# Antibody mutations against a Hymenobacteraceae cupin 2 conserved barrel domain-containing protein

Target sequence: MKMNIPEQLEFKDDKPATLQLKNTDKQHTIVIGLKKGQILKKHFSATPALLIVLKGLIAFEMEGTTTQVAALNTFDIPPTIPHEVTGVEESIFLLIKDKA

Starting antibody Fv, numbered sequentially along each chain: VH: DVQLQESGPSLVKPSQTLSLTCSVTGDSITSYGSSWIRKFPGNRLEYMGYVVYSGNTYYNPSLKSRISITRDTSKNQYYLDLNSVTTEDTATYYCANSQGRYWGQGTLVTVSA VL: DIVLTQSPATLSVTPGNSVSLSCRASQSVLSLLHWYQQKSHESPRLLIKFASIRESGIPSRFSGSGSGTDFTLSINSVETEDFGMYFCQQKLQQPRTFGGGTKLEIK

Here is the predicted structure of the unmutated complex.
């Protein structure tokens, strides 16, 4: 079944936009949308995740290090480490999370 | 809301260890990186180092092995020790979260004989 | 270390006029540059993060632009409370470094 992410993703003023793409026994895939300056606030997951930027530019902060991730680039997120994502530009990215 | 407060001596003699405490309220010190910055006479800022969620530390190479940053999560405090100080270490010392949003008020430490 | 060079060292301005402050990096810092204000007897205050994002609570007369090596902080219609020191800081490479500052003073 085809899905158009921009049509289905509702950007919000007060919090990041979210859209669940896939939730199986083995993985959870979520789309996150950030307006410029919006923050996916500090959190962590028990399991590893892969971040893939579809559009825009984000700053990924973890353990005192800041990494800028542009469209069509990825970042491997280790489990149990707090991190935060800021939309440097209006951005859309995937979070692909393993399940235990 | 998050608040940081430096405390410690305002006068330290050369060759001694400068020891400062940062007390944090409004959030856990493990929520953000916990950093020390100093401002020298003449308005030059130096990022000294930090301790992060995992307990790992980063120190500015300019301070070599003279610096130690530690923490006590049960007291929600973190600490700066700077060994073998000289008059060149006279500065205003700040604690701050690593993102730079929250700063203490700063404490002037003078190193003089 | 990445050196940040701020210019001018001192900028005199009549309130109501607009100014631009420059920060030049010795190598690309991407967009990982912050701007701070420090008034007399106060702690540094984060104004702009990631080159162009105004921190919550900062007046809209402050704006930032640039990427790579050349960055600008702009203040439209300077107000009397804006006088003080302004510093840039890069967060791309350890150690994090600050510029030497620009003093904004009344003309």
């Amino acid at each position: 079944m085809k899905m158009n992410i921009p049509e289905q993703l509702e950007f919000k003023d007060d919090k990041p936009a979210t859209l669940q793409l896939k939730n199986t026994d083995k993985q959870h895939t979520i789309v996150i949308g950030l307006k410029k300056g919006q923050i996916l606030k500090k959190h962590f997951s028990a399991t590893p995740a892969l971040l893939i930027v579809l559009k825009g530019l984000i700053a990924f902060e973890m353990e005192g290090t800041t990494t800028q991730v542009a469209a069509l680039n990825t970042f491997d997120i280790p489990p149990t480490i707090p991190h935060e994502v800021t939309g440097v530009e209006e951005s859309i990215f995937l979070l692909i999370k393993d399940k235990a | 809301d998050v608040q940081l407060q430096e405390s410690g001596p305002s006068l330290v003699k050369p060759s001694q260890t400068l020891s400062l405490t940062c007390s944090v309220t409004g959030d856990s010190i493990t929520s953000y990186g916990s950093s020390w910055i100093r401002k020298f006479p003449g308005n030059r800022l130096e990022y000294m180092g930090y301790v992060v969620y995992s307990g790992n530390t980063y120190y500015n190479p300019s301070l070599k092995s003279r610096i130690s940053i530690t923490r006590d999560t049960s007291k929600n405090q973190y600490y700066l020790d700077l060994n073998s100080v000289t008059t060149e270490d006279t500065a205003t010392y700040y604690c701050a979260n690593s993102q730079g949003r929250y700063w203490g008020q700063g404490t002037l430490v003078t190193v003089s004989a | 270390d990445i050196v940040l060079t701020q210019s001018p060292a001192t900028l005199s301005v009549t309130p109501g006029n607009s100014v631009s402050l420059s920060c030049r990096a010795s190598q690309s810092v991407l967009s990982l540059l912050h701007w701070y204000q420090q008034k007399s007897h106060e702690s540094p205050r984060l104004l702009i993060k990631f080159a162009s994002i105004r921190e919550s609570g900062i007046p809209s007369r402050f704006s930032g632009s640039g990427s790579g090596t050349d960055f600008t902080l702009s203040i439209n219609s300077v107000e009397t409370e804006d006088f003080g020191m302004y510093f840039c800081q890069q967060k791309l490479q350890q150690p994090r470094t600050f510029g030497g500052g620009t003093k904004l003073e009344i003309k």

All structures and binding changes here were predicted by computation, not observed in experiments.

## Design 1

The model suggested that arginine in place of heavy-chain Tyr32, with isoleucine and asparagine in place of light-chain Ser31 and Gln94, left affinity far lower. Tyr32 had rested against target Lys42, which arginine might repel, and Ser31 had made a backbone hydrogen bond with target Gln68. No reliable complex emerged to test that explanation.

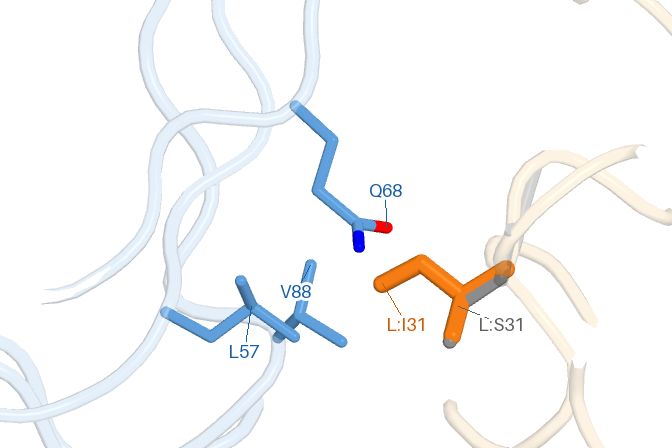
Isoleucine (orange) in place of light-chain Ser31 (gray), overlaid on the earlier pose, with target Leu57, Gln68 and Val88 (blue). Here and below, any dashes link polar atoms that lie close in one sampled model; the discussion ignores those that don't recur across predictions.

## Design 2

For valine and leucine in place of light-chain Leu32 and Arg96, the predicted effect on binding was very unfavorable. Leu32 had lain against target Thr66 and Gln68, and Arg96 had hydrogen-bonded to the backbone of target Gly64. Valine is shorter and leucine cannot make that bond, but the new pose was uncertain.

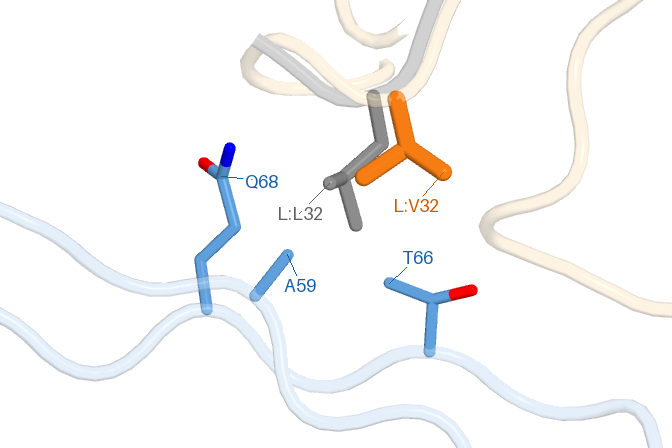
Valine in place of light-chain Leu32, with target Ala59, Thr66 and Gln68.

## Design 3

Incorporating asparagine and lysine in place of heavy-chain Tyr50 and Gln99, plus histidine in place of light-chain Gln94, sharply reduced predicted affinity. The binding arrangement was unresolved. Lysine should suit target Glu84, the partner of Gln99, so losing the Tyr50 ring against target Gly64 was the likelier problem.

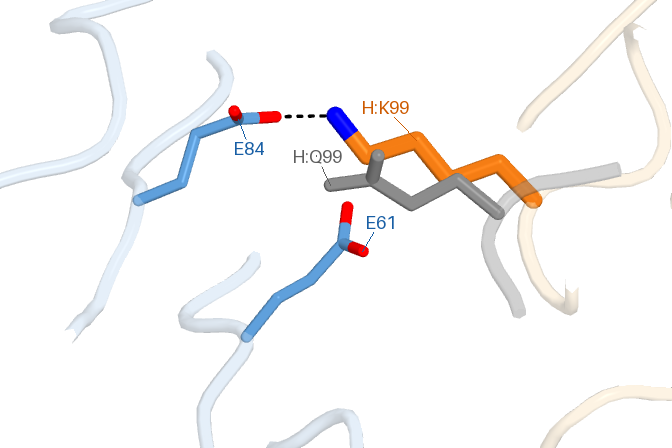
Lysine in place of heavy-chain Gln99, with target Glu61 and Glu84.

## Design 4

With histidine and tryptophan in place of heavy-chain Tyr50 and Tyr53, modelled binding was much weaker. Tyr53 had leaned on target Pro82 and made a backbone hydrogen bond with target Glu63. Both replacements were aromatic, yet no dependable pose resulted, hinting that ring size or shape mattered.

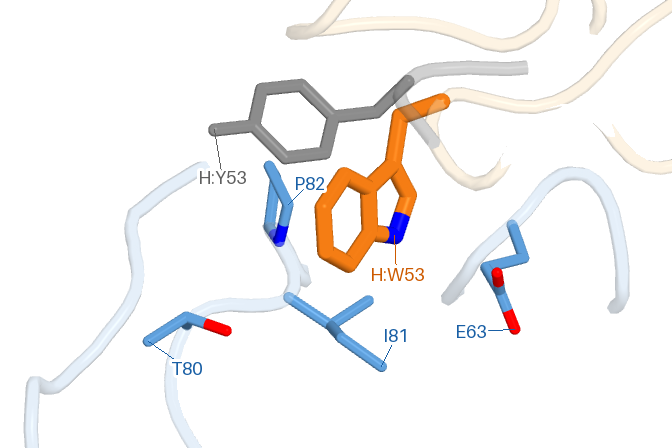
Tryptophan in place of heavy-chain Tyr53, with target Glu63, Thr80, Ile81 and Pro82.

## Design 5

Given asparagine and tryptophan in place of heavy-chain Ser31 and Tyr53, the antibody was expected to bind far worse. It could not be placed reliably. Ser31 had a backbone hydrogen bond with target Lys42, which asparagine could in principle keep, so suspicion fell on the bulky tryptophan. The starting design remained the best design so far.

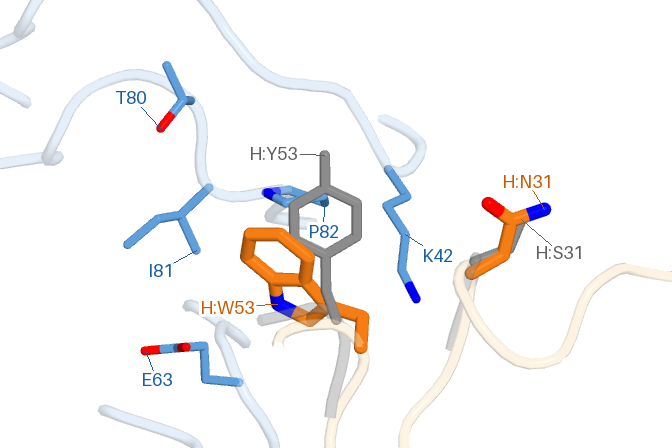
Asparagine and tryptophan in place of heavy-chain Ser31 and Tyr53, with target Lys42, Glu63, Thr80, Ile81 and Pro82.

## Design 6

When the antibody took on valine and asparagine in place of heavy-chain Gly33 and Ser98, and valine in place of light-chain Lys91, the predicted result was improved binding. Val33 settled against target Gly64, where glycine had made no stable contact, and Asn98 just reached it. Val91 gave up the salt bridge to target Glu61 and only grazed target Thr66.

Heavy-chain Tyr50 and light-chain Gln94 gained hydrogen bonds to the backbone of the target's Glu63–Gly64 loop, while heavy-chain Tyr53 and Ser54 and light-chain Arg96 each lost a bond to that loop. A closer fit may have outweighed the losses. All three mutations were carried forward.

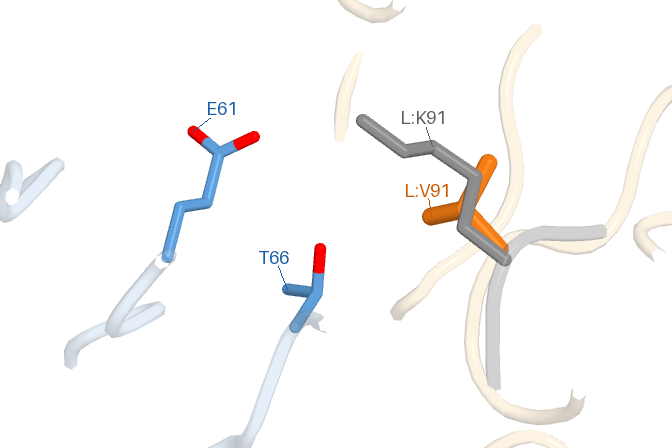
Valine in place of light-chain Lys91, with target Glu61 and Thr66.

## Design 7

The model suggested that serine and lysine in place of heavy-chain Val52 and Gln99 left affinity about where it was. Ser52 kept valine's contact with target Glu63 and added a hydrogen bond, while Lys99 turned a hydrogen bond with target Glu84 into a salt bridge. The cost of stripping water from polar groups may have offset these gains. Design 6 remained the best design so far.

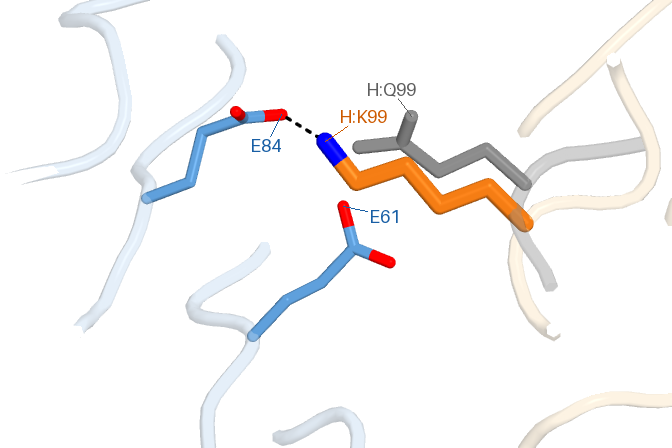
Lysine in place of heavy-chain Gln99, with target Glu61 and Glu84.

## Design 8

For aspartate in place of heavy-chain Tyr50 and phenylalanine in place of light-chain Leu32, the computed effect on binding was strongly unfavorable. No credible pose emerged. Aspartate would trade a ring for a negative charge near target Glu63, and phenylalanine might crowd target Thr66 and Gln68.

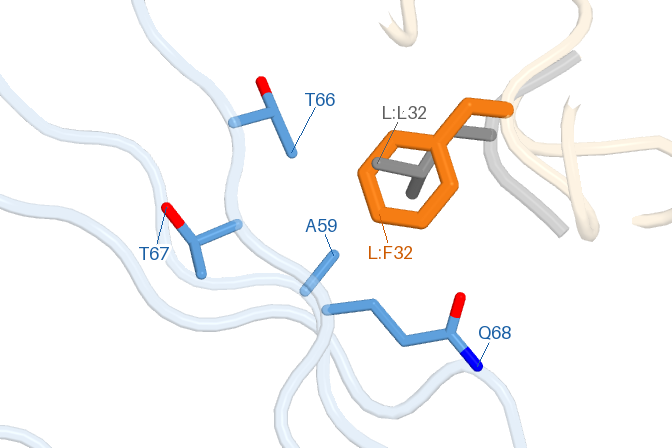
Phenylalanine in place of light-chain Leu32, with target Ala59, Thr66, Thr67 and Gln68.

## Design 9

Incorporating arginine in place of heavy-chain Tyr50 and asparagine in place of light-chain Leu32 greatly reduced predicted affinity. The complex was again uncertain. With either charge at position 50 faring poorly, the loss of tyrosine's flat ring or leucine's hydrophobic surface seemed a better explanation than charge alone.

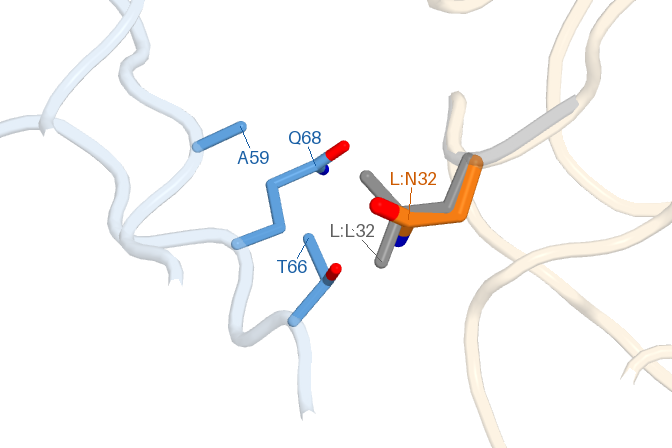
Asparagine in place of light-chain Leu32, overlaid on the earlier pose, with target Ala59, Thr66 and Gln68.

## Design 10

With isoleucine in place of heavy-chain Thr30 and asparagine in place of light-chain Leu30, modelled binding was far weaker than in the best design so far. Neither threonine nor isoleucine held any lasting target contact, and asparagine lay against target Gln68 as leucine had. The contacts did not explain the drop.

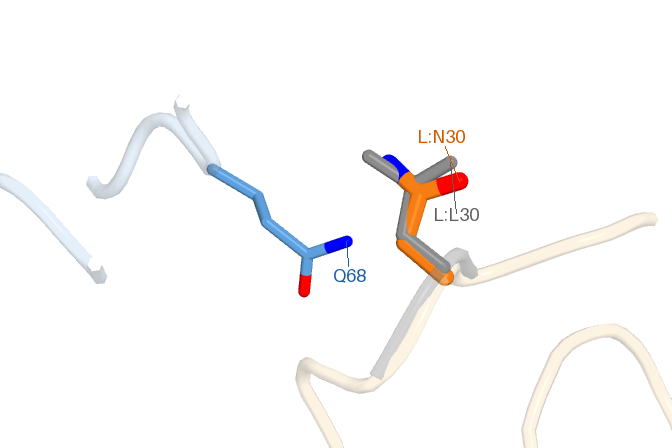
Asparagine in place of light-chain Leu30, with target Gln68.

## Design 11

Given phenylalanine and leucine in place of light-chain Leu92 and Arg96, the antibody was expected to bind much as before. Position 92 only brushed target Thr66 with either side chain. Leu96 dropped arginine's faint contacts with target Gly64 and Thr66, and heavy-chain Tyr50 lost its hydrogen bond to the target Glu63 backbone. Both mutated positions appeared peripheral in this background, and neither mutation was kept.

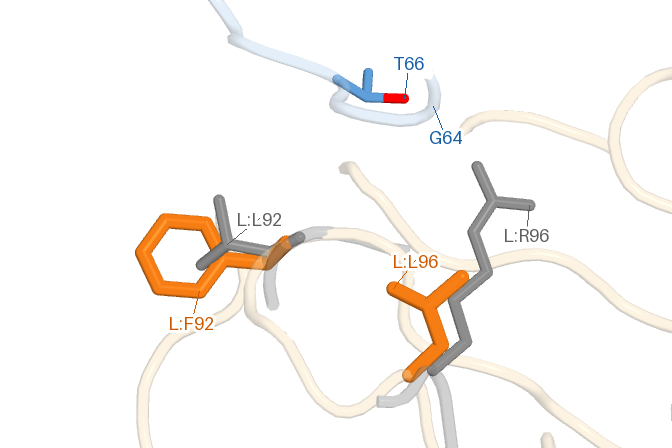
Phenylalanine and leucine in place of light-chain Leu92 and Arg96, with target Gly64 and Thr66.

## Design 12

When the antibody took on glutamate and lysine in place of heavy-chain Tyr53 and Gln99, predicted binding improved. Glu53 exchanged packing against target Ile81 and Pro82 for a salt bridge with target Lys42, despite sitting near the like-charged target Glu63. Lys99 paired with target Glu84. Light-chain Arg96 regained its bond to the target Gly64 backbone, while heavy-chain Tyr50 lost its bond to that of Glu63.

Charge pairing plausibly helped, though neither mutation was tested alone. Both were carried forward.

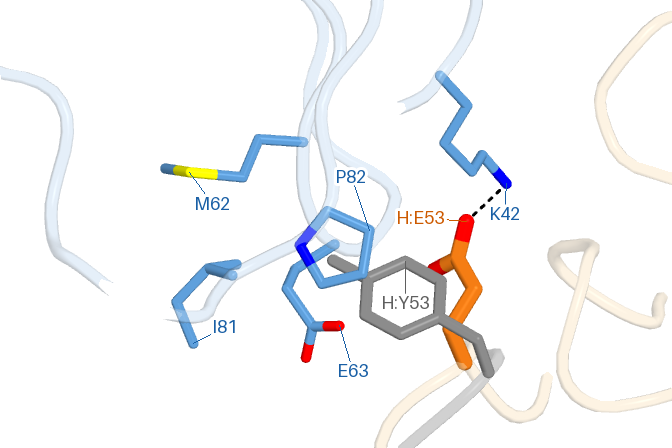
Glutamate in place of heavy-chain Tyr53, with target Lys42, Met62, Glu63, Ile81 and Pro82.

## Design 13

The model suggested that glutamate in place of heavy-chain Tyr50, with leucine and tyrosine in place of light-chain Lys49 and Ile53, left affinity much lower. No trustworthy pose was found. Framework residue Lys49 had only skimmed target Ile39, but Ile53 had fitted against target Lys36, Gly37 and Val88, where tyrosine might be too large. Losing Tyr50 was again a suspect.

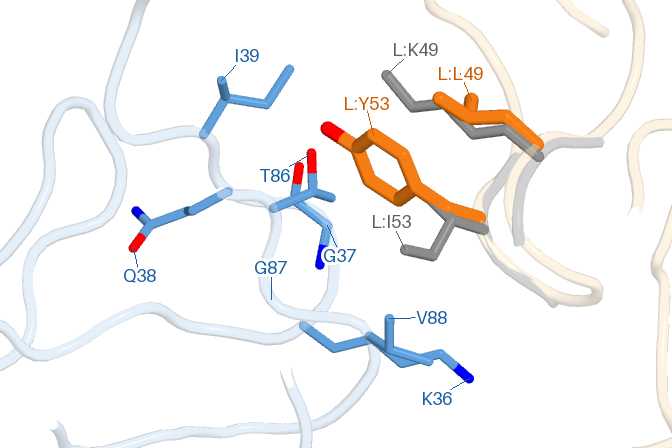
Leucine and tyrosine in place of light-chain Lys49 and Ile53, overlaid on the earlier pose, with target Lys36 to Ile39 and Thr86 to Val88.

## Design 14

For proline and glycine in place of heavy-chain Ser31 and Val52, the predicted effect on binding was unfavorable. Proline, which restricts the backbone, lost the hydrogen bond with target Lys42. Glycine, lacking a side chain, hardly reached target Glu63. New contacts elsewhere, including heavy-chain Glu53 against target Pro82, apparently did not compensate, and Design 12 remained the best design so far.

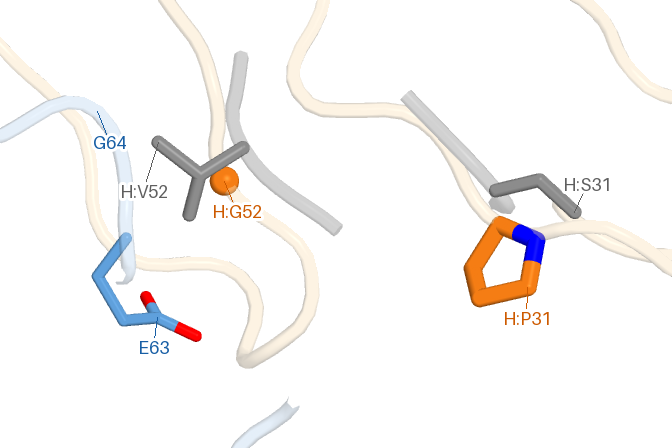
Proline and glycine in place of heavy-chain Ser31 and Val52, with target Glu63 and Gly64.

## Design 15

Incorporating glutamine and serine in place of heavy-chain Tyr32 and Val52 boosted predicted affinity. Gln32 only grazed target Lys42, as tyrosine had by then. Ser52 hydrogen-bonded to target Glu63, and heavy-chain Tyr50, Ser54 and Asn56 gained bonds to the same residue. This network may explain the gain, but Ser52 had been part of a neutral pair in Design 7, so its surroundings or Gln32 probably mattered too. Both mutations were kept.

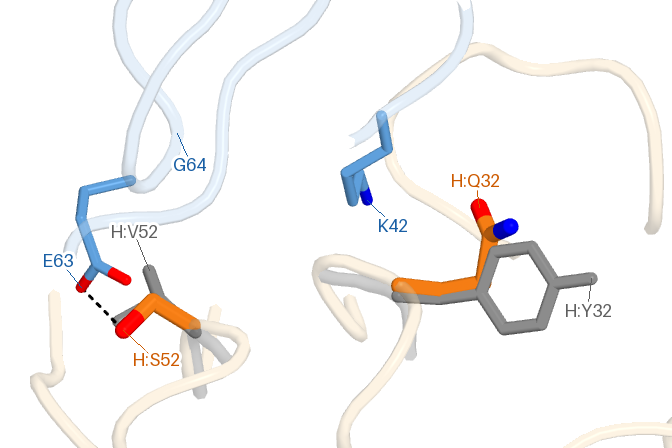
Glutamine and serine in place of heavy-chain Tyr32 and Val52, with target Lys42, Glu63 and Gly64.

## Design 16

With proline, leucine and leucine in place of light-chain Leu32, Phe50 and Ser52, respectively, modelled binding was far weaker. Pro32 still met target Thr66 and Gln68. Leu50 kept target Ala59 and Thr86 but lost the ring's reach to Thr66 and Val88, and Leu52 could not maintain serine's hydrogen bond to target Lys36. These losses probably outweighed a new bond from light-chain Ser31 to target Gln68.

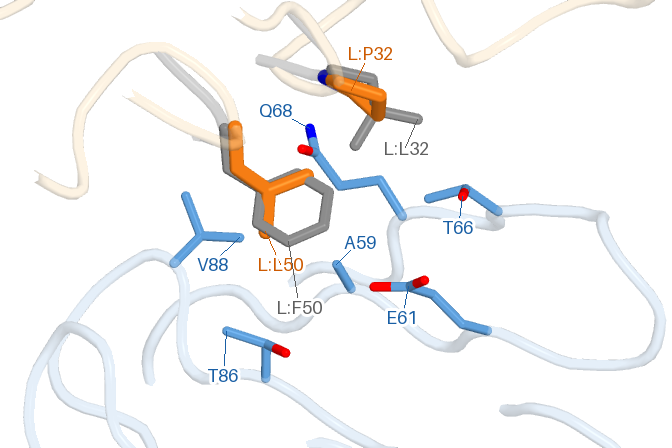
Proline and leucine in place of light-chain Leu32 and Phe50, with target Ala59, Glu61, Thr66, Gln68, Thr86 and Val88.

## What the predictions favor

Design 15 was the best overall, with a confidently modelled interface and far better predicted binding than the start. It carried heavy-chain Gln32, Val33, Ser52, Glu53, Asn98 and Lys99, and light-chain Val91.

Final sequence: VH: DVQLQESGPSLVKPSQTLSLTCSVTGDSITSQVSSWIRKFPGNRLEYMGYVSESGNTYYNPSLKSRISITRDTSKNQYYLDLNSVTTEDTATYYCANNKGRYWGQGTLVTVSA VL: DIVLTQSPATLSVTPGNSVSLSCRASQSVLSLLHWYQQKSHESPRLLIKFASIRESGIPSRFSGSGSGTDFTLSINSVETEDFGMYFCQQVLQQPRTFGGGTKLEIK

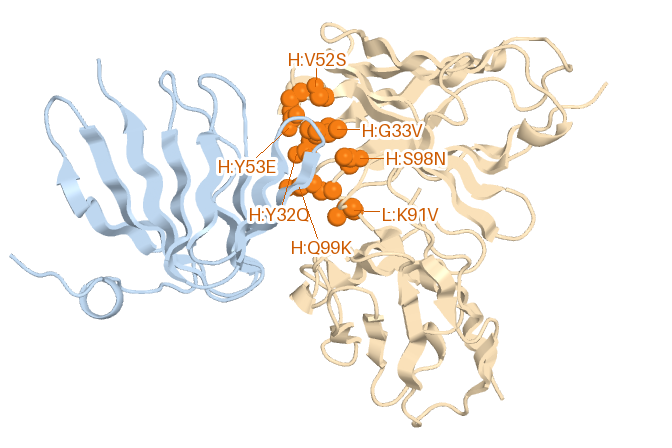
The whole final complex, with the target pale blue, the antibody pale orange and side chains that differ from the start as orange spheres.

Because mutations were always combined, the preferences at each position were inferred. Around the target's Glu63–Gly64 loop, the predictions favored packing from heavy-chain Tyr50 and Val33, with small polar side chains at heavy-chain 52, 54 and 56 bonding to Glu63. Nearby, they favored opposite charges: heavy-chain Glu53 for target Lys42, and heavy-chain Lys99 for target Glu84.

Across the target's strands and adjoining loops, they favored hydrophobic light-chain residues: Leu30 and Leu32 at Gln68, Leu32 and Phe50 at Thr66, Phe50 over Ala59, Thr86 and Val88, and Ile53 beside Lys36 and Gly37. Light-chain Ser52 added a hydrogen bond to target Lys36, whereas the salt bridge to target Glu61 appeared dispensable.

The predictions argued most consistently against replacing heavy-chain Tyr50 or light-chain Leu32, since every design that did so fared far worse. They also discouraged tryptophan at heavy-chain 53 and, more tentatively, proline at heavy-chain 31, glycine at heavy-chain 52 and loss of the ring at light-chain 50.